The starting design was a 113-residue nanobody, modelled with all three CDR loops against a mostly helical face of a Moraxella plasmid stabilization protein. The binding effects described here are predictions and may be mistaken, and the structures too were computed rather than measured.

Target sequence: MYTIEFDPDYEQELEFILTGIVLDYTVAYAEKIVAIIDDTIQTLKHQPKLFAIYADVPMYRKFLIDGKYAIFYIANDDAKTVRIVHIFPAVRDLPYLLQ

Starting nanobody: EVQLVESGGGVVQPGGSLRLSCVASRIGAIIHSAAWYRQTPGNQRDWLATITRYGRTKYADSVKGRFTVSRDNAKNTVYLQMNSLRPEDTALYYCRDTITGYWGQGTLVTVSS

Structure prediction before any mutation:
Amino acid sequence: MYTIEFDPDYEQELEFILTGIVLDYTVAYAEKIVAIIDDTIQTLKHQPKLFAIYADVPMYRKFLIDGKYAIFYIANDDAKTVRIVHIFPAVRDLPYLLQ
Amino acid sequence: EVQLVESGGGVVQPGGSLRLSCVASRIGAIIHSAAWYRQTPGNQRDWLATITRYGRTKYADSVKGRFTVSRDNAKNTVYLQMNSLRPEDTALYYCRDTITGYWGQGTLVTVSS
């Protein structure tokens, strides 16, 4: 079972996104996004390579949350870790943001 | 719609300890990132500590080493463990979800000899 690590950049980006959801939509939708993220991360503990390598920046793997947010992570088999590195709105210029 | 509820306040002697709890009142509500504040009469609320949903913490210099913030996401609860209490820690203590902006009503801590 892999250990999950959360980069500070991911946490700051998630808080910015959730604050925007609360402002523009609802608290309930923010709760839904967090629940989907949490469920997906539980799966990654056992299946760290479930999602495909992101071709534009191949150090990362990517998955989508509700079709609207992209989460980027790195699986390290030697360390038995999954490091959650970024979250961005899926319509952003993702290769630029990952530099 | 969602209220935060603090508990665990009371009267304690200097050097004593208390543990405060903060829960969301609605079943199924999530506390995202949380912060603890305290307030004395006539003053602004002072920030004490923050904990992110994933457990990253920060502390004000005035409480570092004496106070510990923690959380149990399965219980949707945030805690403030207060050790080595001093009379100047006497205040009304609040929790706040920093994502939603919700505040609790506060719980009173009195430290007196």
């Amino acid at each position: 079972m892999y250990t999950i690590e959360f980069d500070p950049d991911y946490e700051q980006e998630l808080e910015f996104i959730l604050t925007g959801i609360v402002l523009d939509y609802t608290v309930a939708y923010a709760e839904k996004i967090v629940a989907i993220i949490d469920d997906t991360i539980q799966t990654l503990k056992h299946q760290p390579k479930l999602f495909a390598i992101y071709a534009d920046v191949p150090m990362y793997r990517k998955f989508l949350i509700d079709g609207k947010y992209a989460i980027f992570y790195i699986a390290n088999d030697d360390a038995k870790t999954v490091r959650i590195v970024h979250i961005f709105p899926a319509v952003r210029d993702l290769p630029y943001l990952l530099q | 719609e969602v209220q935060l509820v603090e508990s665990g306040g009371g009267v304690v002697q200097p050097g004593g300890s208390l543990r405060l709890s903060c829960v969301a009142s609605r079943i199924g509500a999530i506390i995202h990132s949380a912060a603890w504040y305290r307030q004395t009469p006539g003053n602004q609320r002072d920030w004490l500590a923050t904990i992110t949903r994933y457990g990253r913490t920060k502390y004000a210099d005035s409480v570092k080493g004496r106070f510990t913030v923690s959380r149990d996401n399965a219980k949707n609860t945030v805690y403030l463990q207060m050790n080595s209490l001093r009379p100047e820690d006497t205040a009304l203590y609040y929790c706040r979800d920093t994502i939603t902006g919700y505040w609790g009503q506060g719980t009173l801590v009195t430290v007196s000899s």

Numbering runs sequentially along each chain, without an antibody scheme. CDR1 lay against the target's Glu15, Ala30, Glu31 and Val34. CDR2 stretched from the target's Phe6 and Glu11 across to Asp38, while CDR3 rested on Glu15, Leu18 and Val27. Each variant was made from the best design so far, the parent, and compared with it.

In the presence of methionine in place of the binder's Tyr54, predicted binding appeared greatly diminished. This CDR2 tyrosine had nestled against the target's Phe6, Tyr10, Glu11 and Leu14 and hydrogen-bonded to Tyr10. The variant could not be placed reliably on the target. Methionine is hydrophobic but has neither a flat ring nor a hydroxyl, so the site probably needed more than an oily side chain.

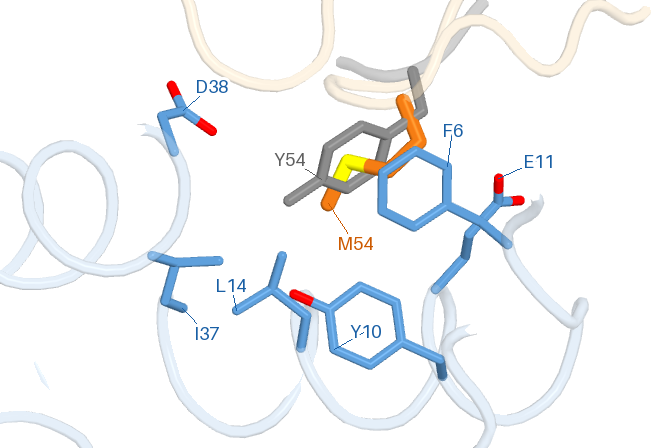
Methionine in place of Tyr54 near the target's Phe6, Tyr10, Glu11 and Leu14, with the old side chain gray, the new one orange and target residues blue. The close-ups each come from a single predicted structure, whose polar contacts are dashed; the text follows the consensus of the predictions, so the two can differ.

Where the binder had asparagine in place of Gly28 and phenylalanine in place of Tyr54, computed affinity slipped a long way. Gly28, in CDR1, had only grazed the target's Glu31. Phenylalanine kept the ring at 54 but lacked the hydroxyl, so a lost hydrogen bond to the target's Tyr10 is a plausible cause. With paired mutations and no trustworthy pose, that remains an inference.

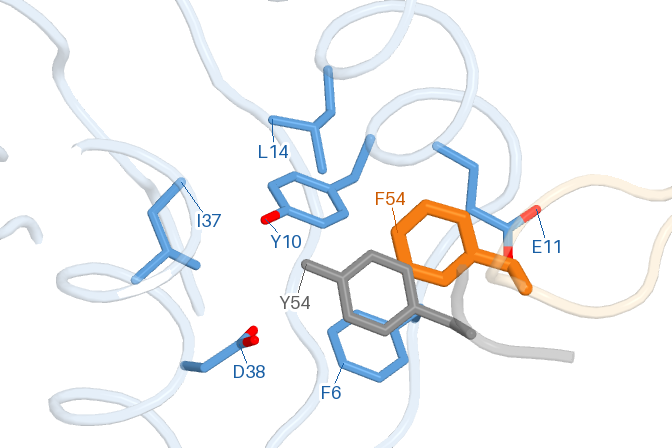
Phenylalanine in place of Tyr54, with the target's Phe6, Tyr10, Glu11 and Leu14.

Glycine in place of the binder's Tyr54, together with aspartate in place of Thr100, seemed to diminish predicted affinity sharply. No clear binding mode emerged. Glycine removed the whole side chain at 54, and aspartate put a charge where Thr100, in CDR3, had leaned on the target's nonpolar Val27. Either could have hurt.

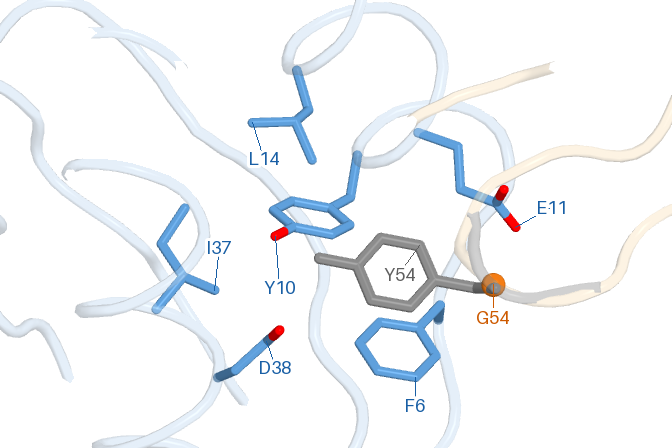
Glycine in place of Tyr54, overlaid on the parent's pose near the target's Phe6, Tyr10 and Leu14.

With threonine in place of Ser33 and isoleucine in place of Thr98, the nanobody was predicted to be an inferior binder. Its Ser33, in CDR1, had hydrogen-bonded to the target's Glu15, while Thr98, in CDR3, had no lasting contact. Threonine retains a hydroxyl, and the variant's placement was uncertain, so the contacts don't explain this one.

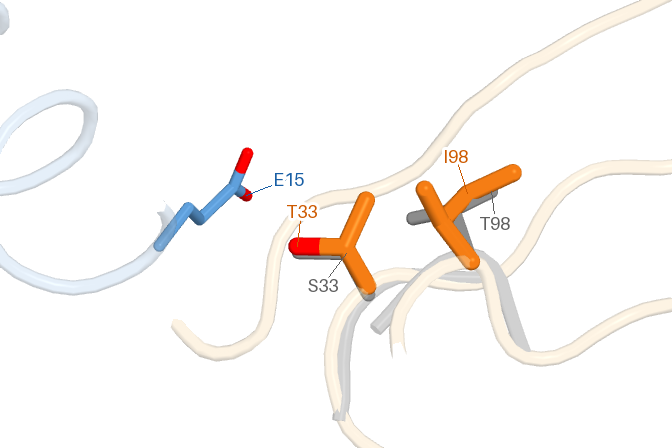
Threonine in place of Ser33 and isoleucine in place of Thr98, overlaid on the parent's pose with the target's Glu15.

If the binder had isoleucine in place of Arg56 and lysine in place of Ile99, binding would probably be badly compromised, according to the model. Arg56, in CDR2, had touched the target's Pro8, formed a salt bridge with Glu11 and hydrogen-bonded to the Phe6 backbone. Isoleucine can make neither bond. Ile99, in CDR3, had sat against the target's Glu15 and Leu18, where lysine may have been a poorer fit. There was no dependable pose to check this against.

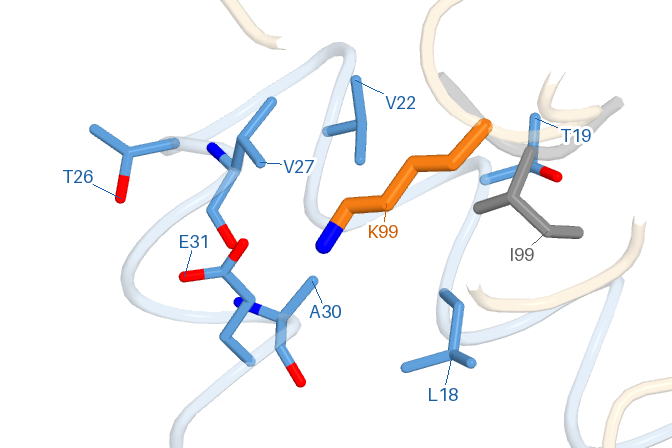
Lysine in place of Ile99, overlaid on the parent's pose near the target's Leu18, Thr19 and Val22.

For the variant with lysine in place of Gly28 and alanine in place of Ser33, predicted affinity held steady. The binder's Lys28 now lay against the target's Glu31, while Ala33 gave up the hydrogen bond to Glu15. Elsewhere on the binder, Thr52 gained packing on Glu11, but Arg26 lost its salt bridge to Glu31 and Ile30 let go of that residue too. Gains and losses may have cancelled, and the parent stayed.

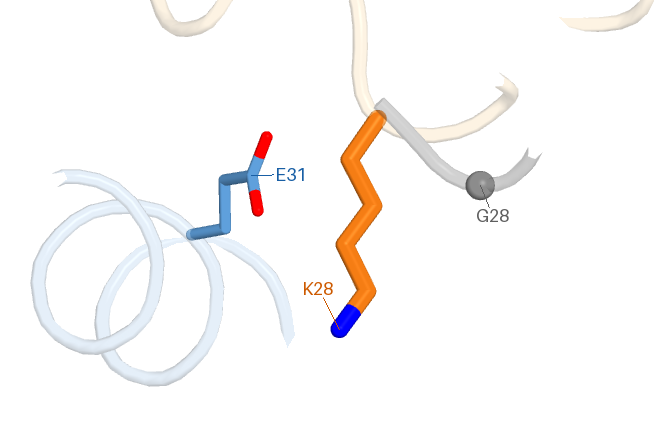
Lysine in place of Gly28, beside the target's Glu31.

In the presence of isoleucine in place of the binder's Thr52 and aspartate in place of Thr100, modelled binding appeared much diminished, with no convincing pose. Thr52, in CDR2, had hydrogen-bonded to the target's Glu11, which isoleucine's side chain cannot do. Aspartate was again a doubtful neighbor for the target's Val27, but the two effects can't be separated.

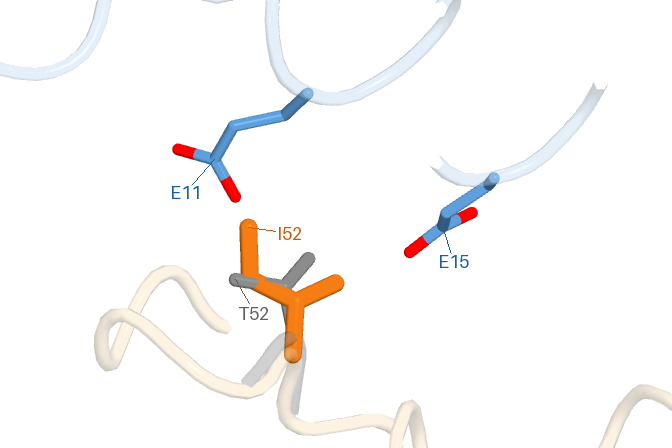
Isoleucine in place of Thr52, overlaid on the parent's pose with the target's Glu11 and Glu15.

Where arginine in place of Tyr54 was combined with isoleucine in place of Tyr102, the binder's predicted affinity fell steeply. The model found no settled arrangement. Arginine might look like a partner for the target's Glu11, but it would also bring charge to the hydrophobic patch around Phe6 and Leu14. The other mutation removed a CDR3 ring that had rested on the target's Val27.

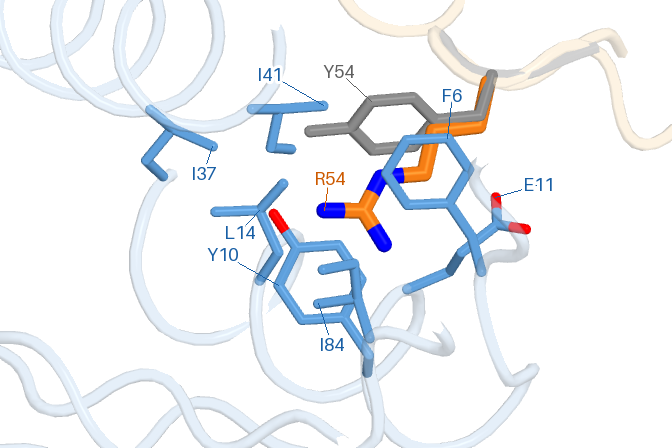
Arginine in place of Tyr54, overlaid on the parent's pose among the target's Phe6, Tyr10, Glu11 and Leu14.

Tryptophan in place of the binder's Arg56 seemed to leave predicted affinity intact. The indole only brushed the target's Glu11, and arginine's salt bridge and hydrogen bond were gone. CDR1 rearranged its contacts: Ile30 released the target's Glu31 and Val34, Ile31 picked up Glu31, and His32 reached Leu14 and the Glu11 backbone. That may have compensated, so arginine was apparently not indispensable. The parent was retained.

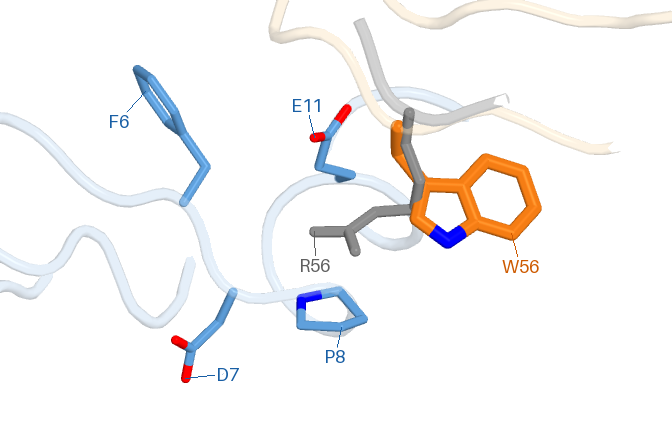
Tryptophan in place of Arg56, with the target's Phe6, Asp7, Pro8 and Glu11.

With lysine in place of Ile30 and isoleucine in place of Tyr102, the nanobody came out as an inferior binder in the prediction. Its Lys30 formed a salt bridge with the target's Asp38, but lost isoleucine's packing on Glu31 and Val34 and its backbone hydrogen bond to Glu31. The binder's Ile102 did not keep hold of Val27. One new ion pair probably could not repay those losses.

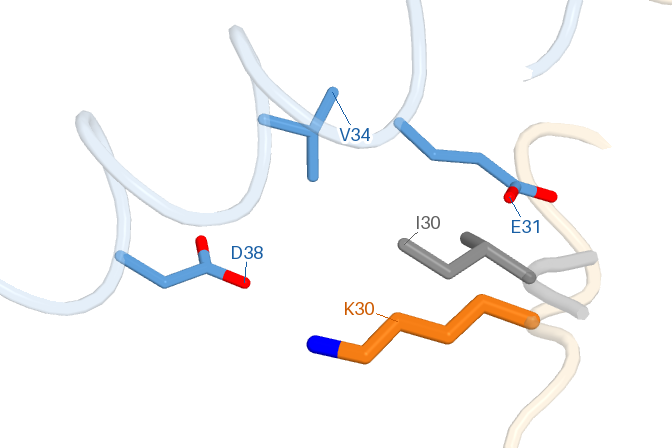
Lysine in place of Ile30, with the target's Glu31, Val34 and Asp38.

If the binder carried glycine in place of Thr52 and phenylalanine in place of Tyr54, the prediction was that binding would be severely compromised. Its position on the target became uncertain. Both mutations removed hydroxyls from residues that had hydrogen-bonded to the target, at Glu11 and Tyr10 respectively, which suggests that CDR2 relied on polar contacts as well as shape.

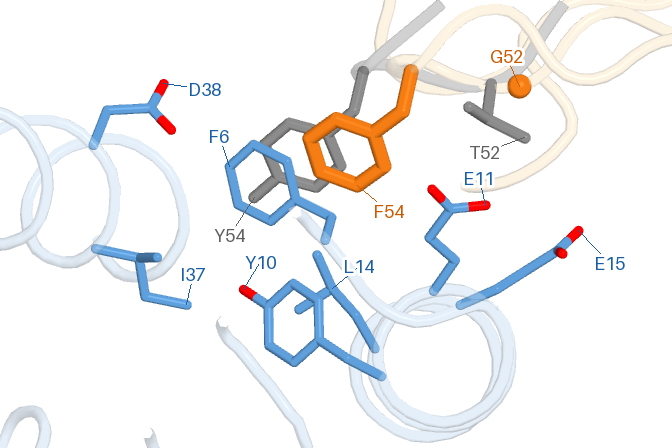
Glycine in place of Thr52 and phenylalanine in place of Tyr54, near the target's Tyr10, Glu11 and Leu14.

For the variant with lysine in place of the binder's Ser33, predicted affinity improved. Serine had offered the target's Glu15 a hydrogen bond, whereas lysine packed along it and formed a salt bridge. Its reach and positive charge likely suited this acidic spot, and as the only mutation it can take the credit. This variant became the parent.

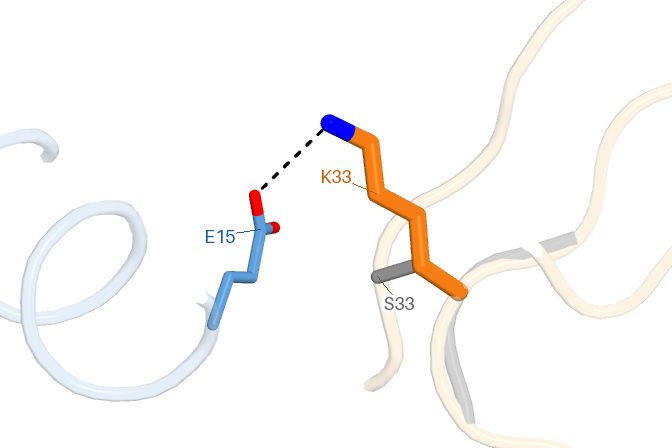
Lysine in place of Ser33, beside the target's Glu15.

In the presence of asparagine in place of the binder's Lys58, computed binding appeared unaffected. Neither side chain at this CDR2 position made persistent contact with the target, so there was presumably little to gain or lose. The mutation was not carried forward.

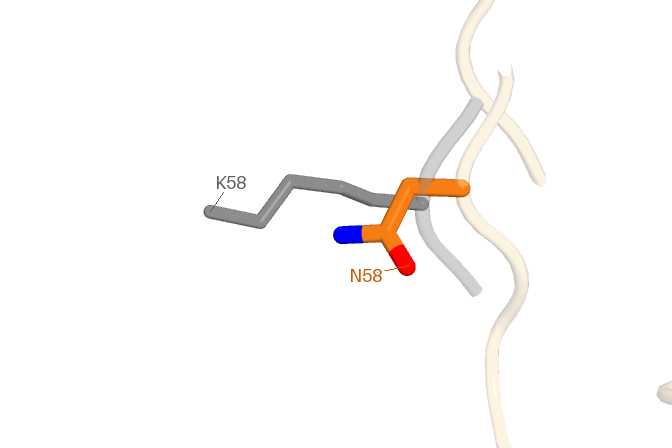
Asparagine in place of Lys58, with no target residue near enough to draw.

Where the binder had phenylalanine in place of His32 and phenylalanine in place of Thr98, predicted affinity climbed. In the parent, His32 of CDR1 had touched the target's Ala30 and Val34. Phe32 kept those contacts and added Leu18 and Glu31, plausibly because a nonpolar ring suited this largely hydrophobic surface. Position 98 still had no stable contact, although an indirect contribution can't be excluded. Both mutations entered the parent.

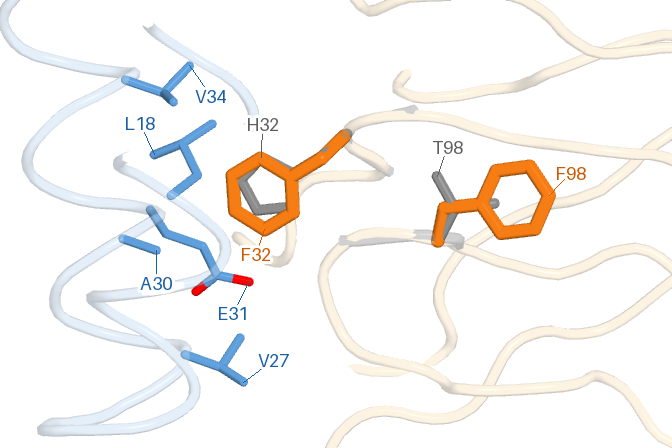
Phenylalanine in place of His32 and of Thr98, with the target's Leu18, Ala30, Glu31 and Val34.

Serine in place of the binder's Ala29, along with tyrosine in place of Arg53, seemed to enhance predicted affinity. Position 29, in CDR1, just skimmed the target's Glu31 before and after. In CDR2, Arg53 had rested on the target's Val34 and formed a salt bridge with Asp38. Tyr53 packed against both and hydrogen-bonded to Asp38. Broader packing with a polar contact preserved is the likelier explanation, though neither mutation was tested alone. Both were kept.

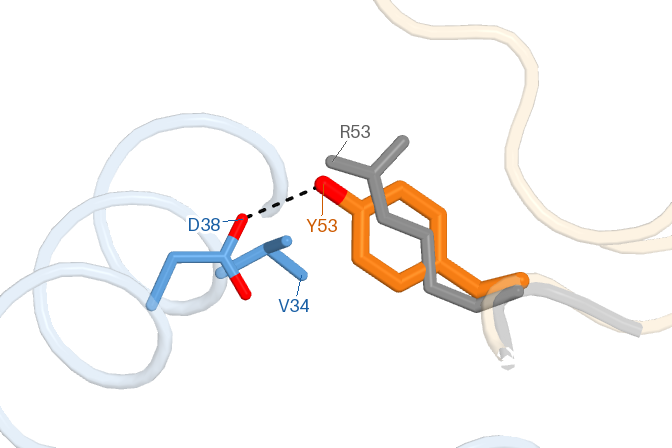
Tyrosine in place of Arg53, with the target's Val34 and Asp38.

With phenylalanine in place of Arg56 and tyrosine in place of Ile99, the nanobody was predicted to be a far inferior binder. Its Phe56 lay against the target's Phe6, Pro8 and Glu11 without arginine's polar bonds. Tyr99 touched the target's Leu18 and Thr19 but left Glu15, and the binder's Lys33 also lost its packing there. New contacts from the binder's Thr52 to Glu11 and Tyr54 to Asp38 did not make up for it. Since tryptophan had been tolerated at 56 in an earlier parent, disruption around Glu15 is a reasonable suspect, but an unproven one.

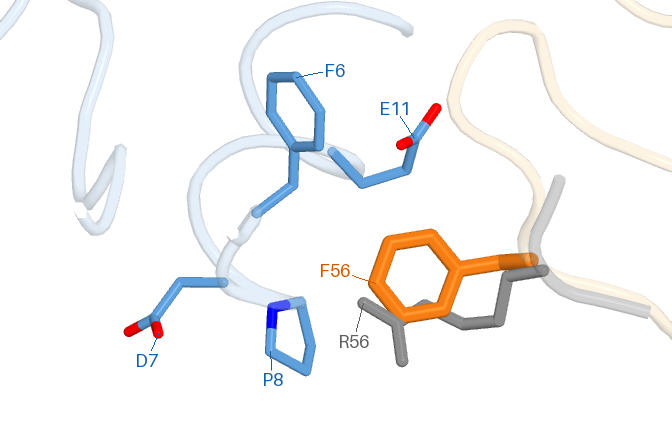
Phenylalanine in place of Arg56, with the target's Phe6, Asp7, Pro8 and Glu11.

The best design overall therefore carried Ser29, Phe32, Lys33, Tyr53 and Phe98. It was predicted to bind far better than the start, with a confidently modelled interface.

Final nanobody: EVQLVESGGGVVQPGGSLRLSCVASRIGSIIFKAAWYRQTPGNQRDWLATITYYGRTKYADSVKGRFTVSRDNAKNTVYLQMNSLRPEDTALYYCRDFITGYWGQGTLVTVSS

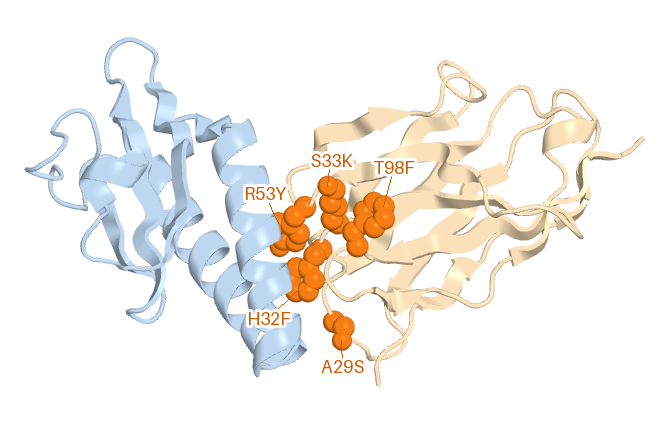
The final complex, with the target pale blue, the binder pale orange and side chains that differ from the start as orange spheres.

For this target, the predictions favor hydrophobic packing bordered by partners for its acidic residues. On the binder, that means tyrosine at 54 against the target's Phe6, Tyr10 and Leu14, and a long positive side chain at 33 for Glu15. Less directly, they support a nonpolar ring at 32 over Leu18, Ala30 and Val34, and a hydroxyl-bearing ring at 53 for Val34 and Asp38. The binder's Ile30, Ile99 and Thr100 complete the packing, while Thr52 and Arg56 engage the target's Glu11, though tryptophan was tolerated at 56.

The predictions argue most clearly against replacing the binder's Tyr54. On evidence from paired mutations only, they also discourage removing the hydroxyl at 52, putting aspartate at 100 beside the target's Val27, shrinking Tyr102, or exchanging the isoleucines at 30 and 99 for charged or bulkier residues.